Designing a minibinder against a LysM domain

The target is a LysM peptidoglycan-binding domain-containing protein from Eubacteriales.

Target sequence: MNFDTCNGVIHVVKRGDTLYKLSRIYKVKLSDIISANPYINVYNMQPGDEVCIPVIMEEDFLIYTVQDGDTFEDVLKNTGVSPDDLFKFNPDLYKMALAADMEIKYVDFQK

Starting binder: SRRDEYFAFLIAELRKRGFELSPAVIADRRRKFDKLADEYRRDAEEDDEDGEDGEGDDEKEREILRVVVEVMIYHYENQAEMRARLRQ

Predicted starting complex, target first:
């Protein structure tokens, strides 16, 4: 498999490798590995196959500086980032203070 | 069983996404599902960190099967996308 561009590292498959094992070794979501390798045979990787592991490097990040009056919607719109990735890449956002008396809807998923 | 439960979920998701699922296709999907589940379980057992974190084998089993379902859904969606691009 020829990769003109791999935004990450190229892993050469060894006997016994699975995508599950690679996702744990490289700490990358398995779905991201599949997306980076559209021709991969997930059922039978062969030793010597090349797998692109989309490890995000620090220099790959783009920086958006929040503007006065921006909402979360504005940030998502202006960057194109998903809500999940926004918090994944910026865990300090979990520490942002919320306004008092905000009412938050939630559902108990304890089942 | 847990496998039957998760496989039924996989089939329902594929049907919802419009994939054609004849009995022969379903049988093929089951064989591949079981193969991946066995392989990923072996990998998880080699990684004692997951076993140390689990509250029991049932939680580990559910995690593995969830991952297998995810892998197979993405695989068939990617395959369908690639075929659509090749016909253009």
């Amino acid at each position: 498999m020829n990769f003109d561009t791999c935004n990450g590292v190229i892993h050469v498959v060894k006997r016994g490798d699975t995508l599950y094992k690679l996702s744990r070794i490289y700490k990358v979501k398995l779905s991201d590995i599949i997306s980076a390798n559209p021709y991969i045979n997930v059922y039978n990787m062969q030793p010597g196959d090349e797998v692109c592991i989309p490890v995000i490097m620090e220099e790959d990040f783009l920086i958006y500086t929040v503007q006065d009056g921006d909402t979360f919607e504005d940030v998502l719109k202006n960057t194109g980032v998903s809500p999940d990735d926004l918090f994944k890449f910026n865990p300090d956002l979990y520490k942002m203070a919320l306004a008092a008396d905000m009412e938050i809807k939630y559902v108990d998923f304890q089942k | 069983s847990r496998r039957d439960e998760y496989f039924a979920f996989l089939i329902a998701e594929l049907r919802k996404r419009g994939f054609e699922l004849s009995p022969a296709v379903i049988a093929d999907r089951r064989r591949k599902f079981d193969k991946l589940a066995d392989e990923y379980r072996r990998d998880a057992e080699e990684d004692d960190e997951d076993g140390e974190d689990g509250e029991g084998d049932d939680e580990k089993e559910r995690e593995i099967l969830r991952v297998v379902v995810e892998v197979m859904i993405y695989h068939y969606e990617n395959q369908a996308e690639m075929r659509a691009r090749l016909r253009q």

Every structure and binding outcome here is computed, and nothing has been measured.

1. Does binding survive the mutation D47E intact? Result: Yes, and it is predicted to improve. On binder helix 2, E47 keeps the salt bridge to target R24 and now also packs against it, probably thanks to its extra methylene. Binder D43 gains a salt bridge to target K21. This candidate becomes the incumbent.

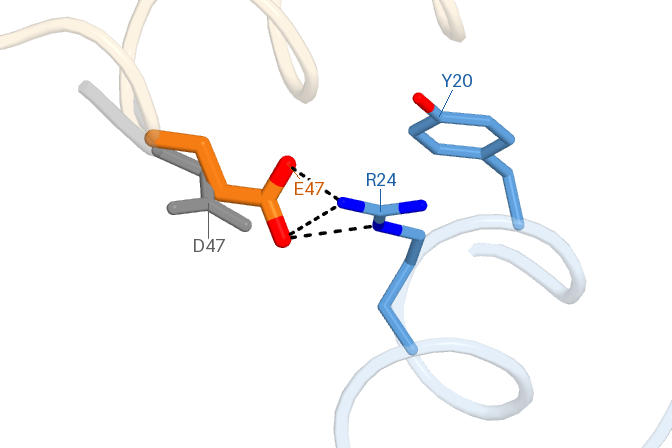
D47E near target Y20 and R24, with the old side chain gray, the new one orange and target residues blue. Dashes in these pictures mark polar contacts in a single prediction; the description keeps to bonds found in a majority of the models.

2. What is the call on E39K with Y74L: keep, cut or indifferent? Result: Indifferent; predicted binding is about flat, so the incumbent stays. On helix 3, leucine covers target S31 and I34 as tyrosine did. On helix 2, K39 leans on target T18 and hydrogen-bonds to the target Y43 backbone, but binder K35 loses its bond there, perhaps an even trade.

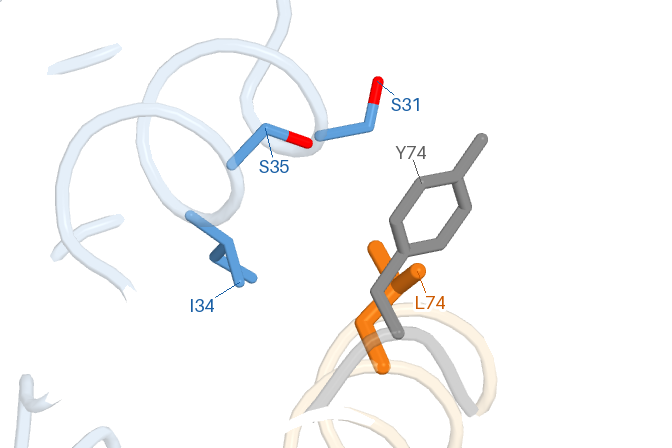
Y74L beside target S31, I34 and S35.

3. Would D43W with Y76F be preferred over the incumbent? Result: No, the incumbent is predicted to bind better. Tryptophan lies against target Y20, K21 and R24 but gives up the hydrogen bond to T18 and the salt bridge to K21. Lacking a hydroxyl, F76 on helix 3 lets go of target Y43. Binder E63 takes over the R24 salt bridge from E47, apparently without making up the losses.

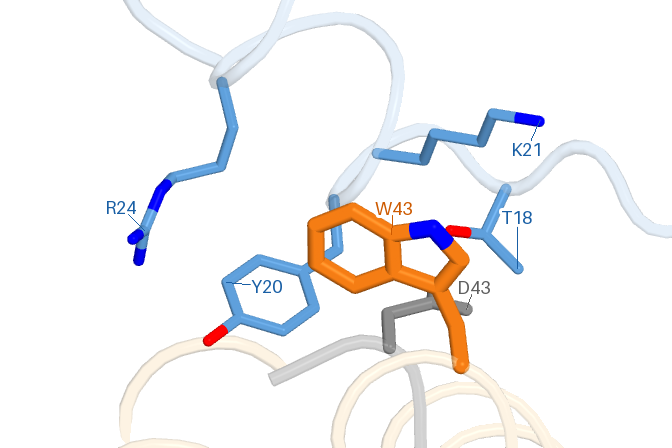
D43W among target T18, Y20, K21 and R24.

4. Do E47R and M72Q together help or harm? Result: They harm predicted binding greatly, and no reliable complex emerges. Arginine puts a positive charge where glutamate paired with target R24, so repulsion is plausible. M72, on helix 3, had rested against target Y43, and its replacement may also contribute.

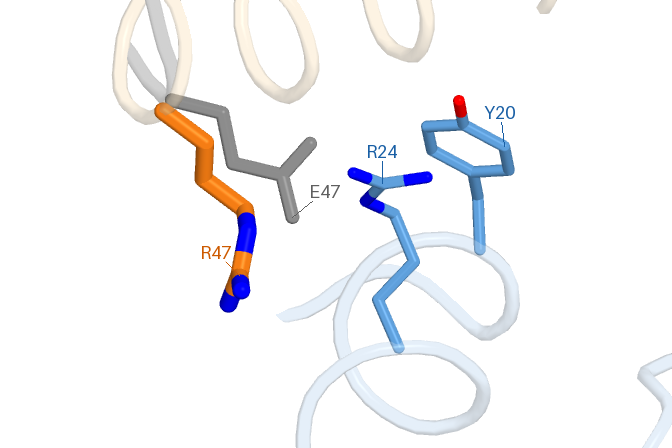
E47R with target Y20 and R24.

5. Does binding survive E47R with H75K intact? Result: No, it is predicted to weaken sharply, with the binder's placement uncertain. The charge reversal recurs, now alongside loss of a helix 3 ring that packed on target V42 and Y43. Suspicion of R47 grows, though neither candidate isolates it.

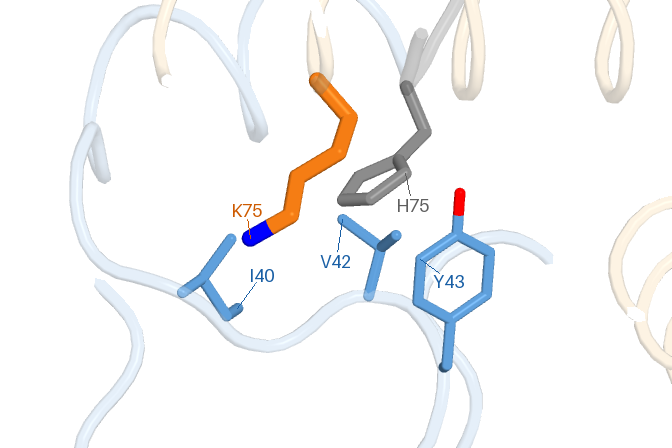
H75K near target I40, V42 and Y43.

6. Keep, cut or indifferent on V71A with N78H? Result: Cut; predicted binding worsens, and the pose is unreliable. Both sit on helix 3, where V71 met target L30, I34 and V42, and N78 hydrogen-bonded to the target P38 backbone. Alanine may underfill that hydrophobic patch, and histidine may miss the bond.

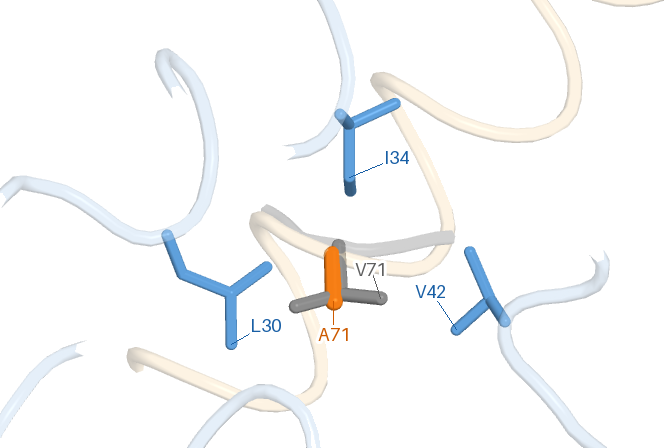
V71A facing target L30, I34 and V42.

7. Would D43S with V71T be preferred for engaging the target? Result: Yes, it is predicted to bind better and becomes the incumbent. Serine keeps the hydrogen bond to target T18 and the packing on Y20, while releasing K21. Threonine, shaped like valine, holds target L30 and V42 but leaves I34. Binder N78 now touches target I34, and binder V67 reaches target Y20. The fit may be easier, though neither mutation can be credited alone.

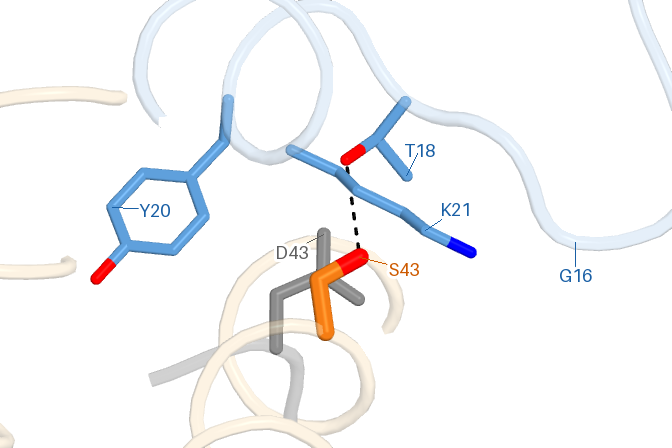
D43S with target G16, T18, Y20 and K21.

8. Plainly, does A44L help or harm? Result: It harms predicted binding, and alanine stays. On helix 2, leucine retains contact with target Y20 and adds R24. However, binder S43 stops packing on that tyrosine, and binder E63 hydrogen-bonds to it instead. The added bulk probably disturbs a close fit around the ring.

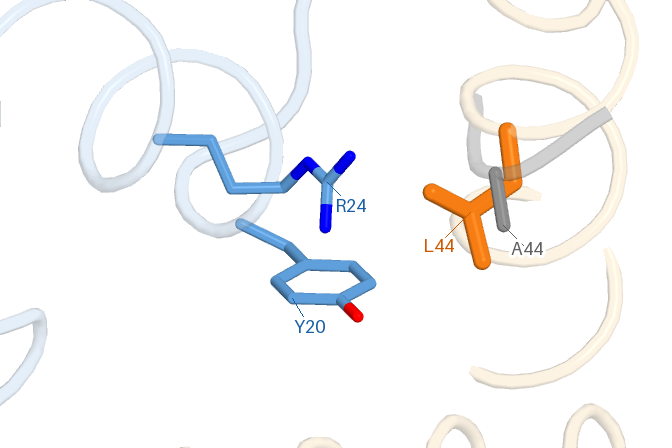
A44L against target Y20 and R24.

9. Does binding survive S43E with E46F intact? Result: No, predicted binding falls steeply, leaving no trustworthy pose. Phenylalanine cannot replace the salt bridge from E46, on helix 2, to target K21. Glutamate may also be too long for the spot where serine bonded to target T18.

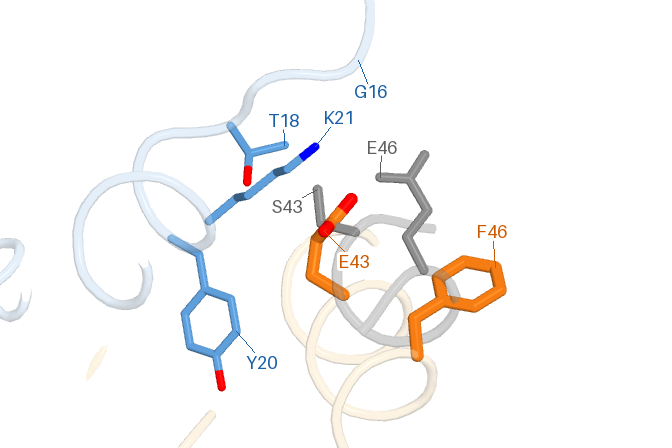
S43E and E46F near target G16, T18, Y20 and K21.

10. What is the call on E47D with N78W? Result: Cut; predicted binding worsens. Aspartate keeps the salt bridge to target R24 but loses the packing, undoing the first mutation. Tryptophan trades asparagine's contact with target I34 and its bond to the P38 backbone for contact with S35. Binder M82 also leaves target P38. Either mutation could be costly.

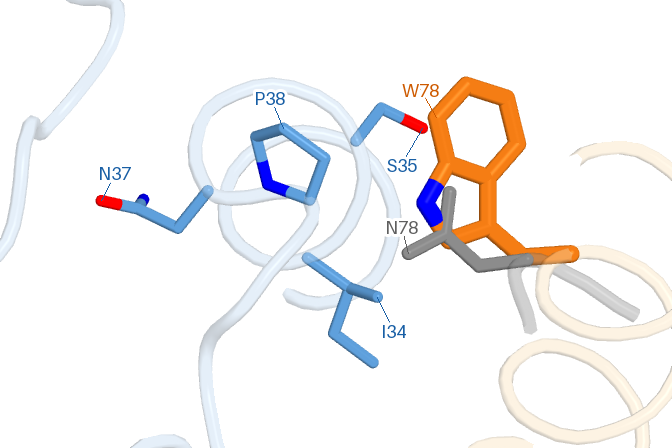
N78W beside target I34, S35, N37 and P38.

11. Would K32Y with Y74M be preferred over the incumbent? Result: Yes, it is predicted to bind better and takes over. Y32, on helix 2, packs on target Y43 as lysine did, and flexible methionine covers target S31 and I34. Binder T71 shifts from target L30 to I34, binder N78 leaves target I34, and binder Y76 loses its bond to target Y43. These contacts do not explain the gain.

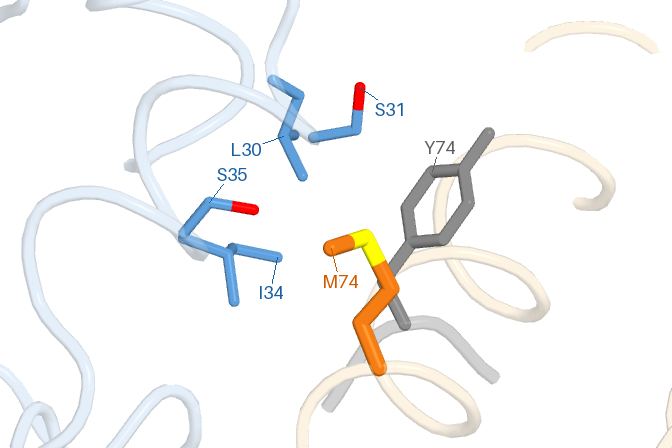
Y74M with target L30, S31, I34 and S35.

12. Do Y40W and T71R together help or harm? Result: They harm predicted binding severely, and no dependable pose remains. Y40, on helix 2, had packed on target T18 and Y20, and T71 on target I34 and V42. Tryptophan may crowd the first site, while arginine would push a long, charged chain into the hydrophobic second.

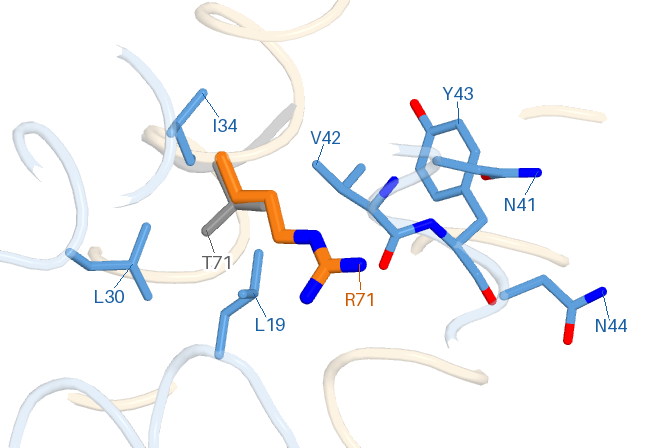
T71R laid onto the earlier design's pose, among target L19, L30, I34, N41, V42, Y43 and N44.

13. Does binding survive E47W with N78L intact? Result: No, it is predicted to weaken. Tryptophan spreads over target R24 and I25 but cannot form the salt bridge. Leucine settles on target P38, which asparagine had only grazed in the incumbent. The extra nonpolar contact seems a poor substitute for the charge pair.

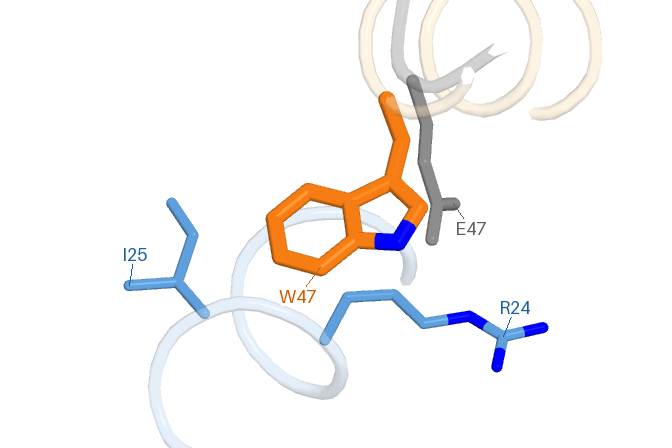
E47W near target R24 and I25, with the old binder laid onto the new pose.

14. Keep, cut or indifferent on E39V with E46K? Result: Cut; predicted binding is far worse, with no credible placement. E39 only brushed target T18, whereas E46 paired with target K21. Lysine facing lysine is the likelier problem, although valine's low helix propensity could contribute.

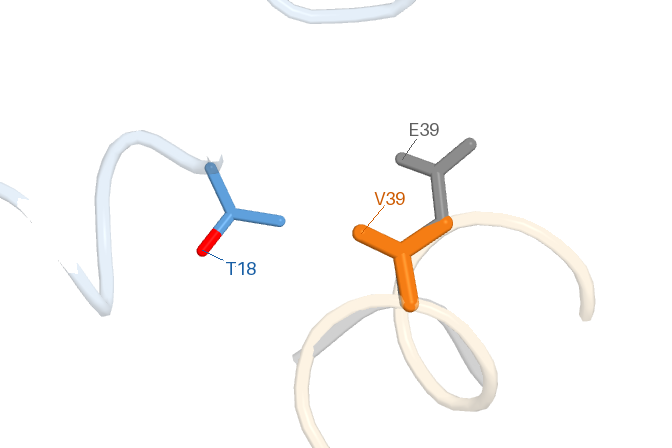
E39V laid onto the earlier design's pose, near target T18.

15. Would Y32K with M72S be preferred for engaging the target? Result: Yes, it is predicted to bind better and becomes the incumbent. The restored lysine still packs on target Y43, while serine swaps methionine's packing for a hydrogen bond to that residue. Binder L36 gains target V42, and binder Y40 and T71 regain target L30. The smaller serine may let the helices seat closer, but its effect is not isolated.

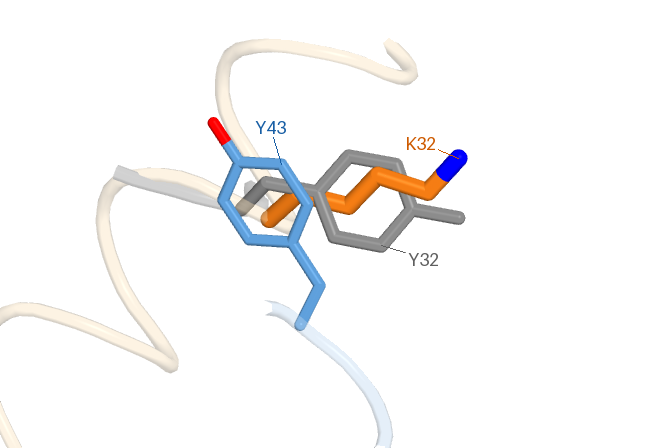
Y32K against target Y43.

16. Plainly, do Y40D and K60M help or harm? Result: They harm predicted binding greatly. Aspartate retains target Y20 but loses T18 and L30. Packing from binder L36 and S43 disappears, as does the salt bridge from binder E46 to target K21. K60, on helix 3, hardly reached target Y20, and methionine makes no lasting contact, so losing the aromatic ring is the likelier cause.

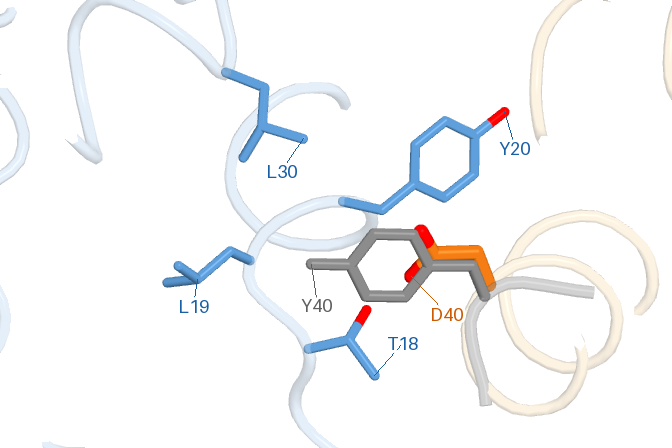
Y40D among target T18, L19, Y20 and L30.

17. Does binding survive E63R intact? Result: Yes, predicted binding is about the same, and the incumbent stays. On helix 3, glutamate only skimmed target Y20 and R24. Arginine hydrogen-bonds to that tyrosine, but a bond at the interface's edge may offer little over one to water.

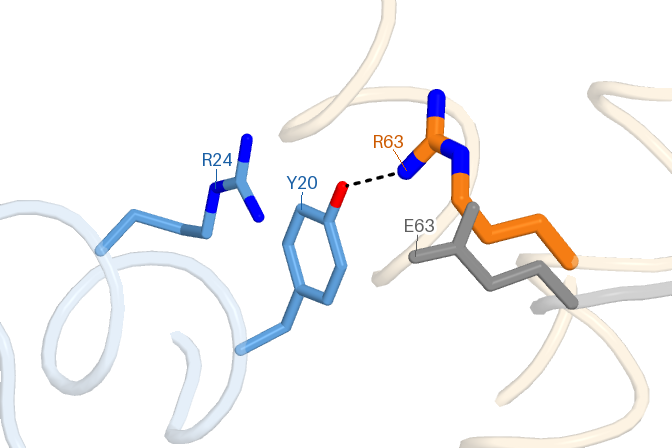
E63R near target Y20 and R24.

The best design is candidate 15, carrying D43S, D47E, V71T, M72S and Y74M. It has a confidently modelled interface and is predicted to bind far better than the starting binder.

Final binder: SRRDEYFAFLIAELRKRGFELSPAVIADRRRKFDKLADEYRRSAEEEDEDGEDGEGDDEKEREILRVVVETSIMHYENQAEMRARLRQ

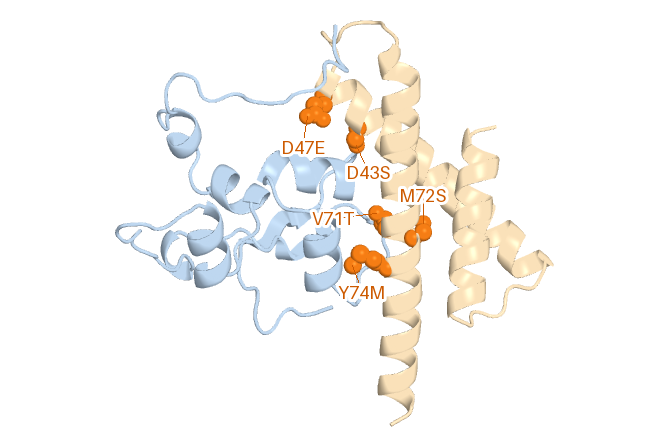
The whole final complex, with the target pale blue, the binder pale orange and side chains that differ from the start as orange spheres.

What does this target want? On binder helix 2, the predictions favor tyrosine at 40 spanning target T18, Y20 and L30, a small hydrogen-bonding residue at 43 for target T18, and alanine at 44 against target Y20. They favor glutamates at 46 and 47, paired with target K21 and R24.

On helix 3, they favor a compact, branched side chain at 71 for target L30, I34 and V42, and one with nonpolar surface, such as methionine, at 74 for target S31 and I34. In the best model, binder K32, K35, L36, S72, H75 and Y76 surround target Y43 with packing and hydrogen bonds.

The predictions argue against positive charge at 46 or 47, bulk at 43 or 44, aspartate or tryptophan at 40, and alanine or arginine at 71. Most of these preferences come from paired mutations and remain inferences, with only glutamate at 47 and alanine at 44 supported by single changes.